# Tuning a minibinder against a Bacillus thuringiensis MepB family protein

The target was a MepB family protein from Bacillus thuringiensis.

Target sequence: MNKGGVFLNNFNDTIRNLNNIVYKPNNLMITNLKEEKQNAEYAGCLFHLNNKTIRFRKSKLTPNKIGQFVSFWEKDENMRNRAFSYEAAPDLLVITCIADNKVGQFIFPKEILLKEKILRTQNQTGKMAMRMLYLLFKWNK

Starting minibinder: MRRIEAATLPDDDREITAYVAAEAAEEVAEMLRDRGADATLERYDEMAVIKIKVSPDGDGLFTAEEVVALLEEIQEELEAAE

Computed backbone of the complex, before any changes:
């Protein structure tokens, strides 16, 4: 884990900051925190927030394209990347975007991810990534 | 209160998906259209999605950057009206 500047930290530093700034002040308790190592570039992890299950990602800036990029995929039995399934999906996908010391958080219920064809089913392949277009971040805490 | 909750751009770069609170969905869609955007509303139970067509050069379509600016203006107007 790099803490000295240019390189991104692992999911622990990201989650600790969110816990202190967002979750604890709102009486939300993180439990069952587990890393999703195949998406470590995006601080991938799973956890419970009280009674909701969360898949978490931190997006990356892309200097030549609007917005920030984030991926969320798993390996199938043939070691190929595939989208996560609706059947096994957590209740929420939470994506944090950071820019200029501002933090935005986007929360997607699994039912919306299903209807927007992001989660895989028998009838849809799903998606392995999103480009987050940030609105004006109001991170001021 | 934040009414436009998220916006994403799919890999094909042809439209923005805006995730909007259900109770504000019609108003946001109308505000987008009044400003010239090609916006289509799709309602789900507690949330709505607005699909907004984009292109790099406009035959009446905005770029992705212009749509993001419109969404920010609309959000600010909605917050100011509260």
């Amino acid at each position: 884990m790099n803490k000295g500047g240019v390189f991104l930290n692992n999911f622990n530093d990201t989650i600790r900051n969110l816990n202190n700034i967002v979750y604890k002040p709102n009486n939300l308790m993180i439990t069952n925190l587990k890393e999703e190592k195949q998406n470590a570039e995006y601080a991938g992890c799973l956890f419970h927030l009280n009674n909701k299950t969360i898949r978490f990602r931190k997006s990356k800036l892309t200097p030549n394209k609007i917005g920030q990029f984030v991926s969320f995929w798993e390996k199938d039995e043939n070691m190929r990347n595939r989208a996560f399934s609706y059947e096994a999906a957590p209740d929420l996908l939470v994506i944090t975007c950071i820019a200029d010391n501002k933090v935005g958080q986007f929360i997607f219920p699994k039912e919306i991810l299903l209807k927007e064809k992001i989660l895989r089913t028998q009838n849809q392949t799903g998606k392995m990534a999103m480009r987050m277009l940030y609105l004006l971040f109001k991170w001021n805490k | 209160m934040r009414r436009i909750e998220a916006a994403t751009l799919p890999d094909d770069d042809r439209e923005i998906t805006a995730y909007v609170a259900a109770e504000a969905a019609e108003e946001v869609a109308e505000m987008l259209r009044d400003r010239g955007a090609d916006a289509t509303l799709e309602r789900y139970d507690e949330m709505a999605v607005i699909k907004i067509k984009v292109s790099p050069d406009g035959d009446g379509l905005f770029t992705a950057e212009e749509v993001v600016a419109l969404l920010e203006e609309i959000q600010e107007e909605l917050e100011a009206a509260e």

All structures and binding outcomes here are computer predictions, with nothing measured in a lab.

## Round 1: Ile4Ala and Tyr44Glu

In the starting binder, the first parent, Ile4 rested against the target's Leu135. Binder Tyr44 lay against target Ile112, Lys115 and Glu116, and hydrogen-bonded to that glutamate.

With Ile4Ala and Tyr44Glu, predicted affinity fell sharply, and no reliable binding arrangement emerged. Both mutations removed hydrophobic surface, and the new glutamate may also have been repelled by the target's Glu116.

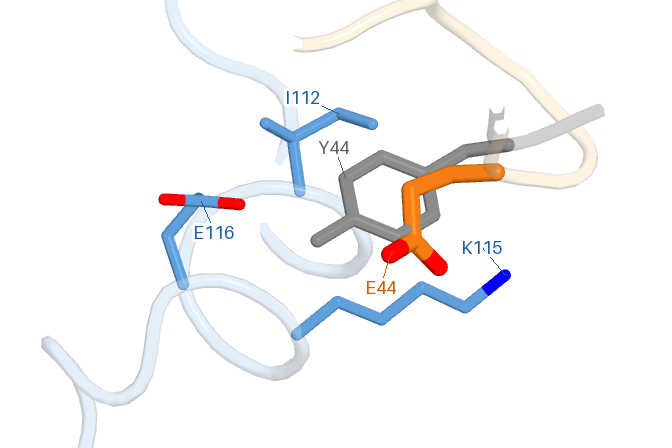
Tyr44Glu overlaid on the parent's pose near Ile112, Lys115 and Glu116, with the old side chain gray, the new one orange and target residues blue. Dashes in these pictures mark polar contacts in a single prediction; some don't hold up in repeat predictions, and the text doesn't count them.

## Round 2: Tyr19Arg, Leu71His and Glu79Gly

The binder's Tyr19 reached from its second strand to target Phe108, Ile112 and Glu116. On the binder's second helix, Leu71 touched target Leu135, while Glu79 had no lasting partner.

This variant ranked far worse than the parent and could not be placed with confidence. Polar replacements probably suited the two largely hydrophobic patches poorly, and glycine may have loosened the helix.

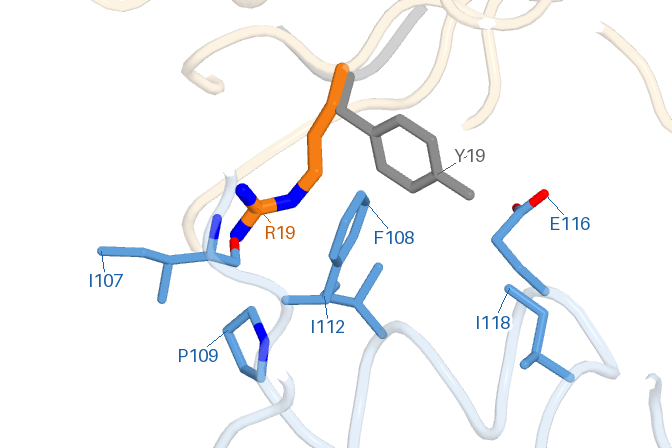
Tyr19Arg overlaid on the parent's pose, with target residues including Phe108, Ile112 and Glu116.

## Round 3: Thr8Gln, Tyr44Gln and Glu65Tyr

Thr8, on the binder's first strand, touched target Met132, and the binder's helical Glu65 leaned on target Ile66. Binder Tyr44 was changed too, this time to a neutral amide.

The trio scored far below the parent, leaving the pose uncertain. Glutamine at position 44 brought no negative charge, hinting that the missing ring mattered, although either companion mutation could have contributed.

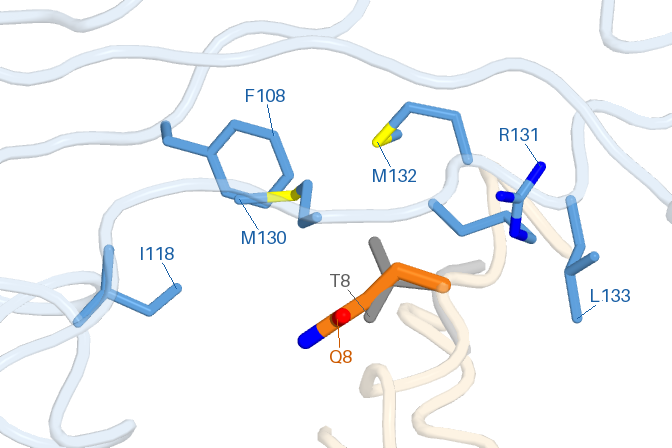
Thr8Gln with nearby target residues, including Met130, Arg131 and Met132.

## Round 4: Arg2Ile, Ala21Val and Glu72Asn

Neither Arg2, near the binder's N-terminus, nor Ala21, on its second strand, held a steady contact with the target. Glu72, on its second helix, lay against target Leu135.

Predicted affinity rose, and this design became the parent. Binder Ile2 now met target Phe137, Lys138 and Lys141, while Asn72 hydrogen-bonded to the backbone of target Leu136 and touched both Leu136 and Phe137. Val21 stayed out of contact.

Elsewhere in the binder, Ile4 moved from target Leu135 to Phe137, Gln75 also reached Phe137, and Glu5 formed a salt bridge with Lys138, though Asp13 lost its bridge to Lys65. Covering the aromatic ring and removing a positive charge near the target's lysines plausibly helped, but no mutation was tested alone.

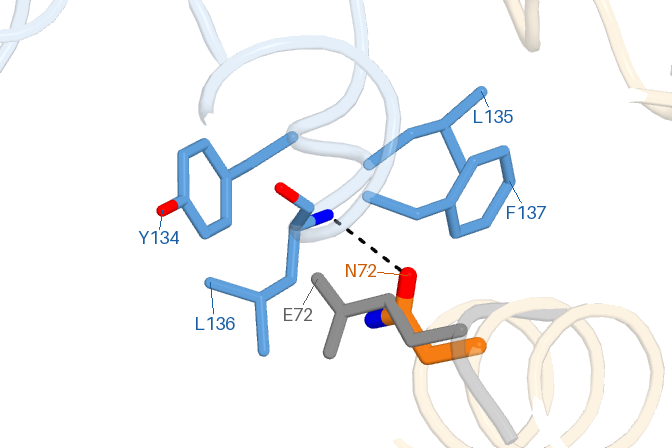
Glu72Asn beside target Tyr134, Leu135, Leu136 and Phe137.

## Round 5: Ile16Met and Tyr44Ala

Ile16, on the binder's second strand, sat against target Leu133. Binder Tyr44 still spanned target Ile112, Lys115 and Glu116.

The pair ranked far worse than the parent. Met16 kept the Leu133 contact, whereas Ala44 no longer engaged the target, and binder Ile2 let go of target Lys141. Losing the tyrosine's broad face and hydrogen bond was the likeliest cause.

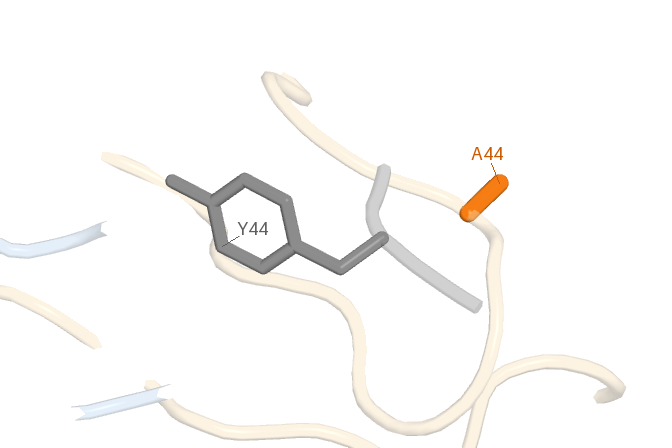
Tyr44Ala with the parent overlaid on the new pose and no target residue near enough to show.

## Round 6: Leu9Glu and Gln75Asn

Binder Leu9 made a backbone hydrogen bond with target Arg131 and nestled against Arg131 and Leu133. Binder Gln75 touched target Phe137.

Predicted affinity fell, and the binder shifted. Its Glu9 lay against target Lys127, and Asn75 only grazed Tyr134 and Leu136. The backbone bond to target Leu133 now came from binder Ala6, where the parent used Ala7, while Ile2 and Ile4 left target Phe137. This suggested that the strand had slipped without leucine to hold it.

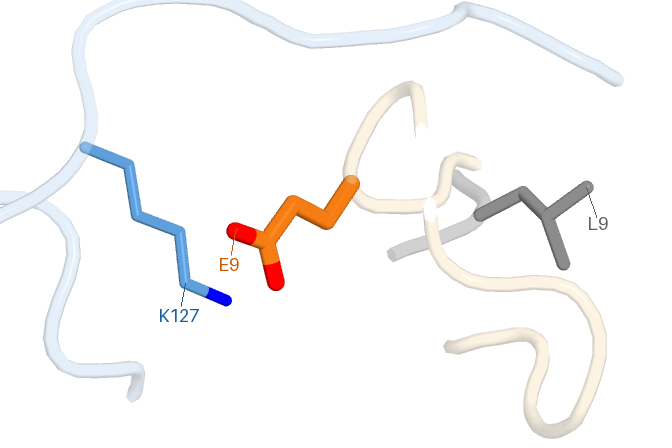
Leu9Glu near target Lys127, with the parent overlaid on the new pose.

## Round 7: Glu5Lys and Thr8Asn

Both mutations sat on the binder's first strand, where Glu5 paired with target Lys138 and Thr8 touched target Met130 and Met132.

The result scored below the parent. Asn8 kept both methionine contacts, but Lys5 lost the salt bridge and merely brushed target Phe106 and Leu135. Charge reversal was a likely cost, and asparagine also tends to support a strand less well than threonine.

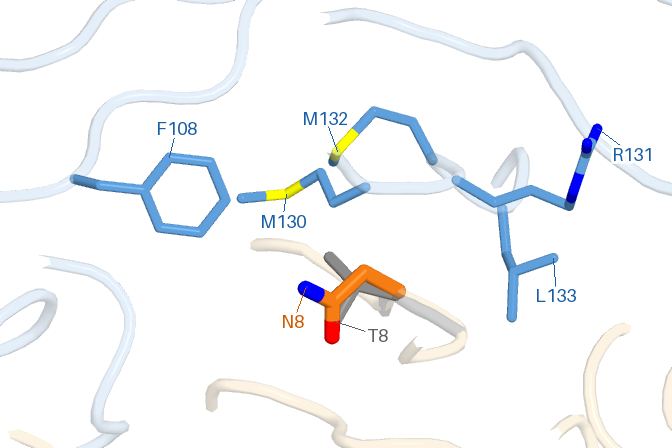
Thr8Asn among target Phe108, Met130, Arg131, Met132 and Leu133.

## Round 8: Tyr44Arg and Lys51Asn

These binder positions shared a partner in target Glu116: Tyr44 hydrogen-bonded to it, and Lys51, on the fourth strand, formed a salt bridge.

A steep fall in predicted affinity followed, with no dependable pose. Arginine could in principle pair with Glu116, but apparently did not make up for losing both the ring and the lysine.

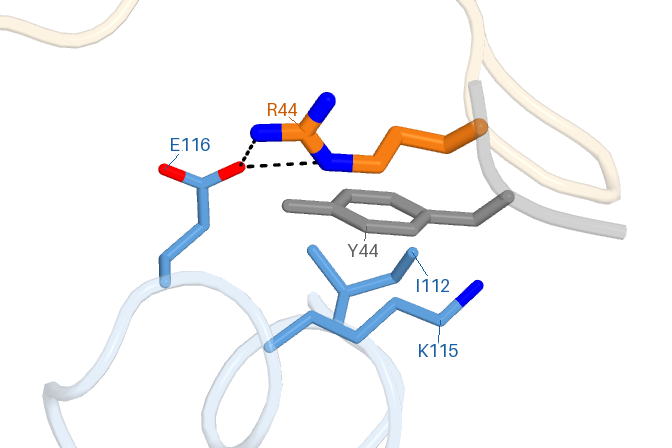
Tyr44Arg with target Ile112, Lys115 and Glu116.

## Round 9: Leu9Phe and Leu71Asn

Two binder leucines were replaced: Leu9, which contacted target Arg131 and Leu133, and Leu71, which contacted target Leu135.

The variant ranked worse, and the pose moved again. Phe9 settled against target Ile118, Lys127 and Met130, Asn71 disengaged, and binder Ala6 took up the backbone bond to target Leu133. The resemblance to round 6 suggested that position 9 needed leucine's shape as well as its hydrophobicity.

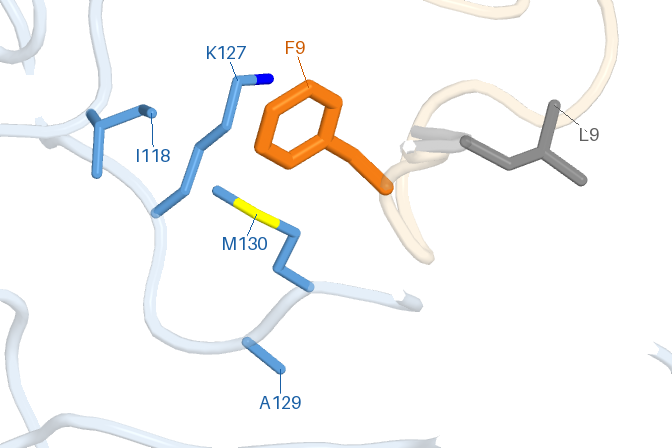
Leu9Phe near target Ile118, Lys127 and Met130, with the parent overlaid on the new pose.

## Round 10: Val49Tyr and Asn72Trp

Val49, on the binder's fourth strand, touched target Glu116. Binder Asn72 bonded to the target's Leu136 backbone and lay against Phe137.

Together, the two aromatics scored far below the parent and gave no trustworthy placement. Either ring may have crowded the interface, and tryptophan also gave up the asparagine's amide.

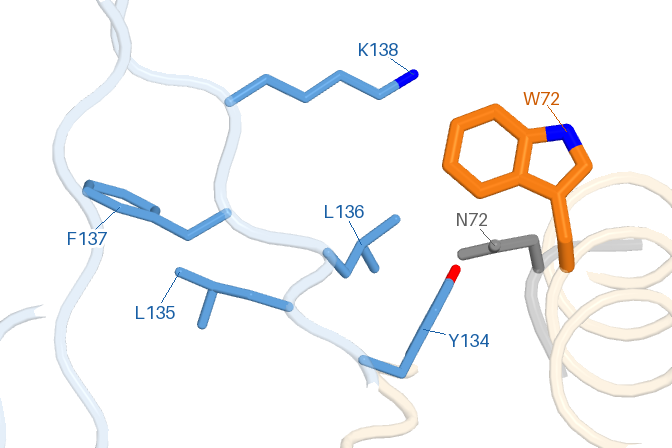
Asn72Trp alongside target residues Tyr134 through Lys138.

## Round 11: Ile4Thr, Leu9Asn and Glu42His

Binder Ile4 covered target Phe137, and Leu9 sat against target Arg131 and Leu133. Glu42, on the binder's third strand, lay near the like-charged target Glu116.

Predicted affinity fell a long way as the binder changed position. Thr4 touched target Leu136, Asn9 scarcely reached Lys127, and His42 had no stable partner. Any relief from charge repulsion was probably outweighed by losing two hydrophobic side chains.

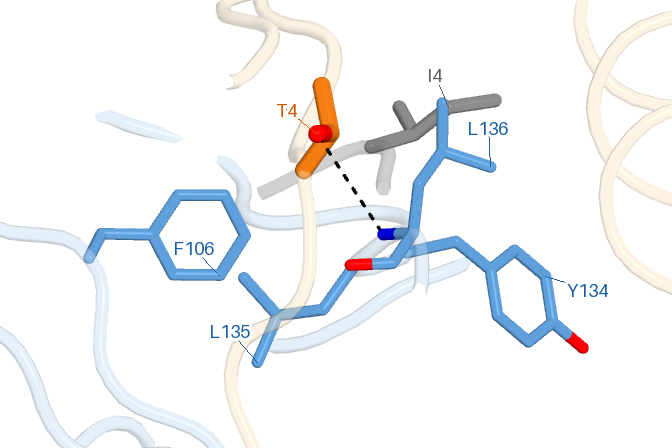
Ile4Thr near target Phe106, Tyr134, Leu135 and Leu136, with the parent overlaid on the new pose.

## Round 12: Tyr19Lys and Lys51His

Binder Tyr19 lay across target Phe108, Ile112 and Glu116, while binder Lys51 supplied the salt bridge to Glu116.

The design ranked far worse, and its pose was unresolved. Like arginine earlier, lysine at position 19 seemed a poor substitute for a ring on this patch. Histidine, being shorter and mostly neutral, was also unlikely to preserve the bridge.

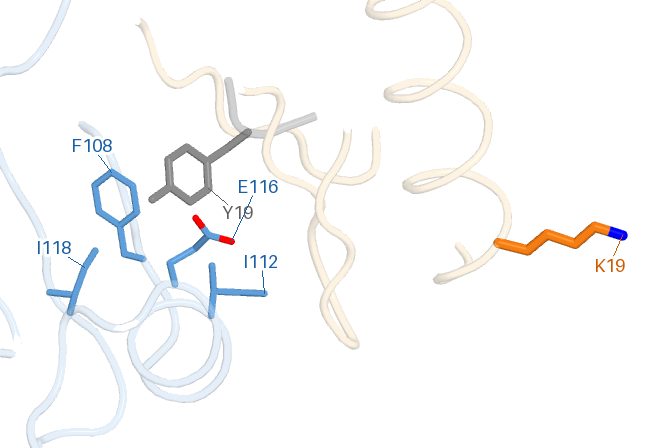
Tyr19Lys overlaid on the parent's pose, with target Phe108, Ile112, Glu116 and Ile118.

## Round 13: Thr8Trp and Ala64Phe

The binder's Thr8 touched target Met130 and Met132, and its helical Ala64 touched target Ile66.

Enlarging both lowered predicted affinity. Trp8 kept the methionines and added target Phe108 and Glu116, while Phe64 stayed on Ile66. Despite some new contacts elsewhere, binder Tyr19 and Tyr44 both stopped packing against target Glu116, so the tryptophan may have disturbed useful neighbors.

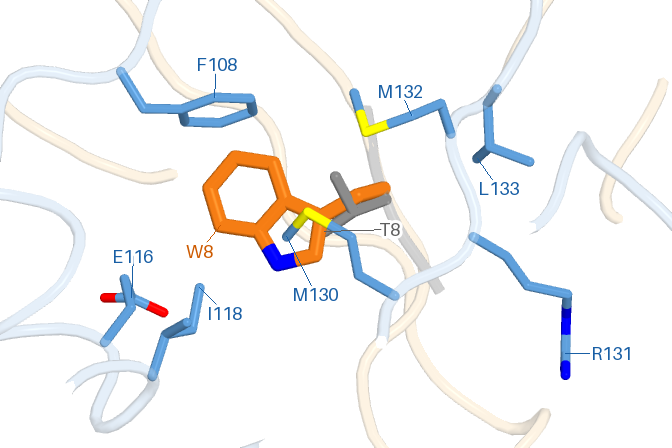
Thr8Trp among target residues including Phe108, Glu116, Met130 and Met132.

## Round 14: Glu30Arg and Phe62Pro

Glu30 sat in the binder's first helix and Phe62 in a loop before its second. Neither made regular contact with the target.

This pair scored above the parent and replaced it. The new residues also stayed off the interface, and binder Ile2 lost target Lys141, so contacts did not explain the gain. Proline might have stiffened the loop.

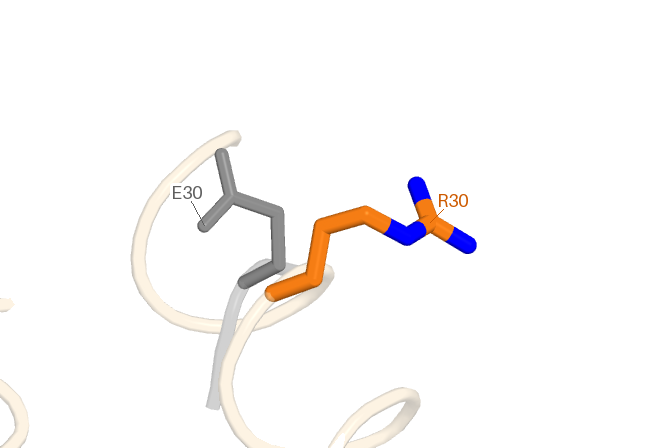
Glu30Arg, with no target residue near enough to show.

## Round 15: Ala7Leu, Leu71Val and Asn72Val

Binder Ala7 made a backbone bond with target Leu133 and touched Leu133 and Leu135. Binder Leu71 also touched Leu135, and Asn72 bonded to the target's Leu136 backbone.

The combination ranked worse than the new parent. Leu7 kept its bond but lost Leu135, which both valines contacted. Val72 lacked the asparagine's hydrogen bond, and binder Ile2 and Ile4 came away from target Phe137. Those losses probably outweighed any added hydrophobicity.

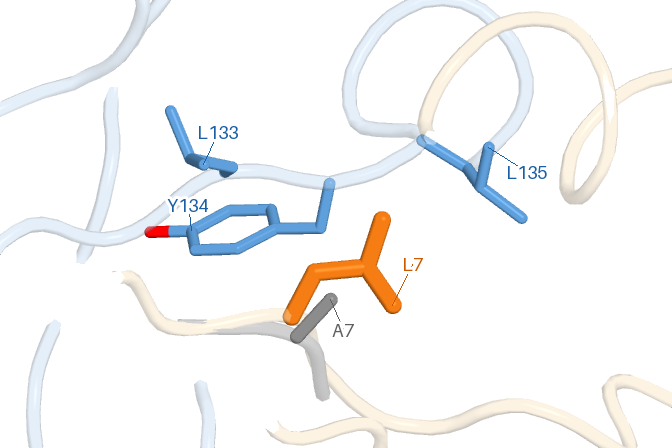
Ala7Leu beside target Leu133, Tyr134 and Leu135.

## Round 16: Asp13Glu and Glu79Arg

Asp13, in a binder loop, only just reached target Lys65. Glu79, late in the binder's second helix, had no consistent partner.

Predicted affinity rose, and both mutations were kept. Glu13 formed a salt bridge with Lys65, while Arg79 remained out of contact. Binder Asn72 regained target Phe137, though Leu9 stopped packing against Arg131 and Ala64 left Ile66. Glutamate's extra reach was a plausible explanation, but an effect of Arg79 could not be excluded.

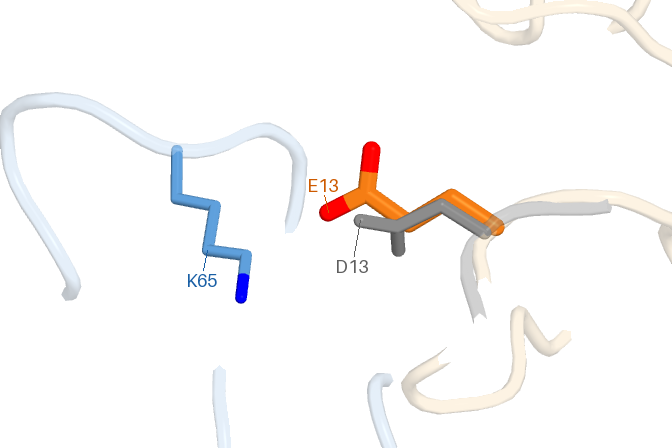
Asp13Glu with target Lys65.

## The best design

The round 16 design was the best overall, ranking far better than the start with a confidently predicted interface. It carried Arg2Ile, Ala21Val and Glu72Asn, then Glu30Arg and Phe62Pro, and finally Asp13Glu and Glu79Arg.

Final sequence: MIRIEAATLPDDEREITAYVVAEAAEEVARMLRDRGADATLERYDEMAVIKIKVSPDGDGLPTAEEVVALLNEIQEELRAAE

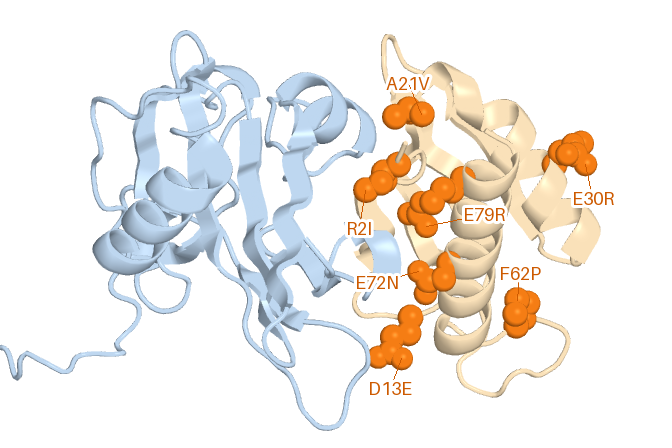
The final complex, with the target pale blue, the binder pale orange and side chains that differ from the start as orange spheres.

## What this target wants

The predictions favored a binder strand paired with the target's backbone, Ala7 to Leu133 and Leu9 to Arg131, with a compact Thr8 over the target's methionines. Binder Ile16, Val68 and Leu71 supplied aliphatic cover for target Leu133 and Leu135.

They also favored tyrosines at binder positions 19 and 44 around target Ile112 and Glu116, isoleucines at 2 and 4 against Phe137, and asparagine at 72 for the Leu136 backbone. Complementary charges completed the interface: binder Glu5 with target Lys138, Glu13 with Lys65, and Lys51 with Glu116.

The predictions disfavored replacing either tyrosine, Leu9 or Leu71, breaking the salt bridges at binder positions 5 and 51, and adding large rings at 8, 49, 64 or 72. Because mutations always came in groups, these preferences are inferences, best supported where several substitutions agreed, as at binder positions 9 and 44.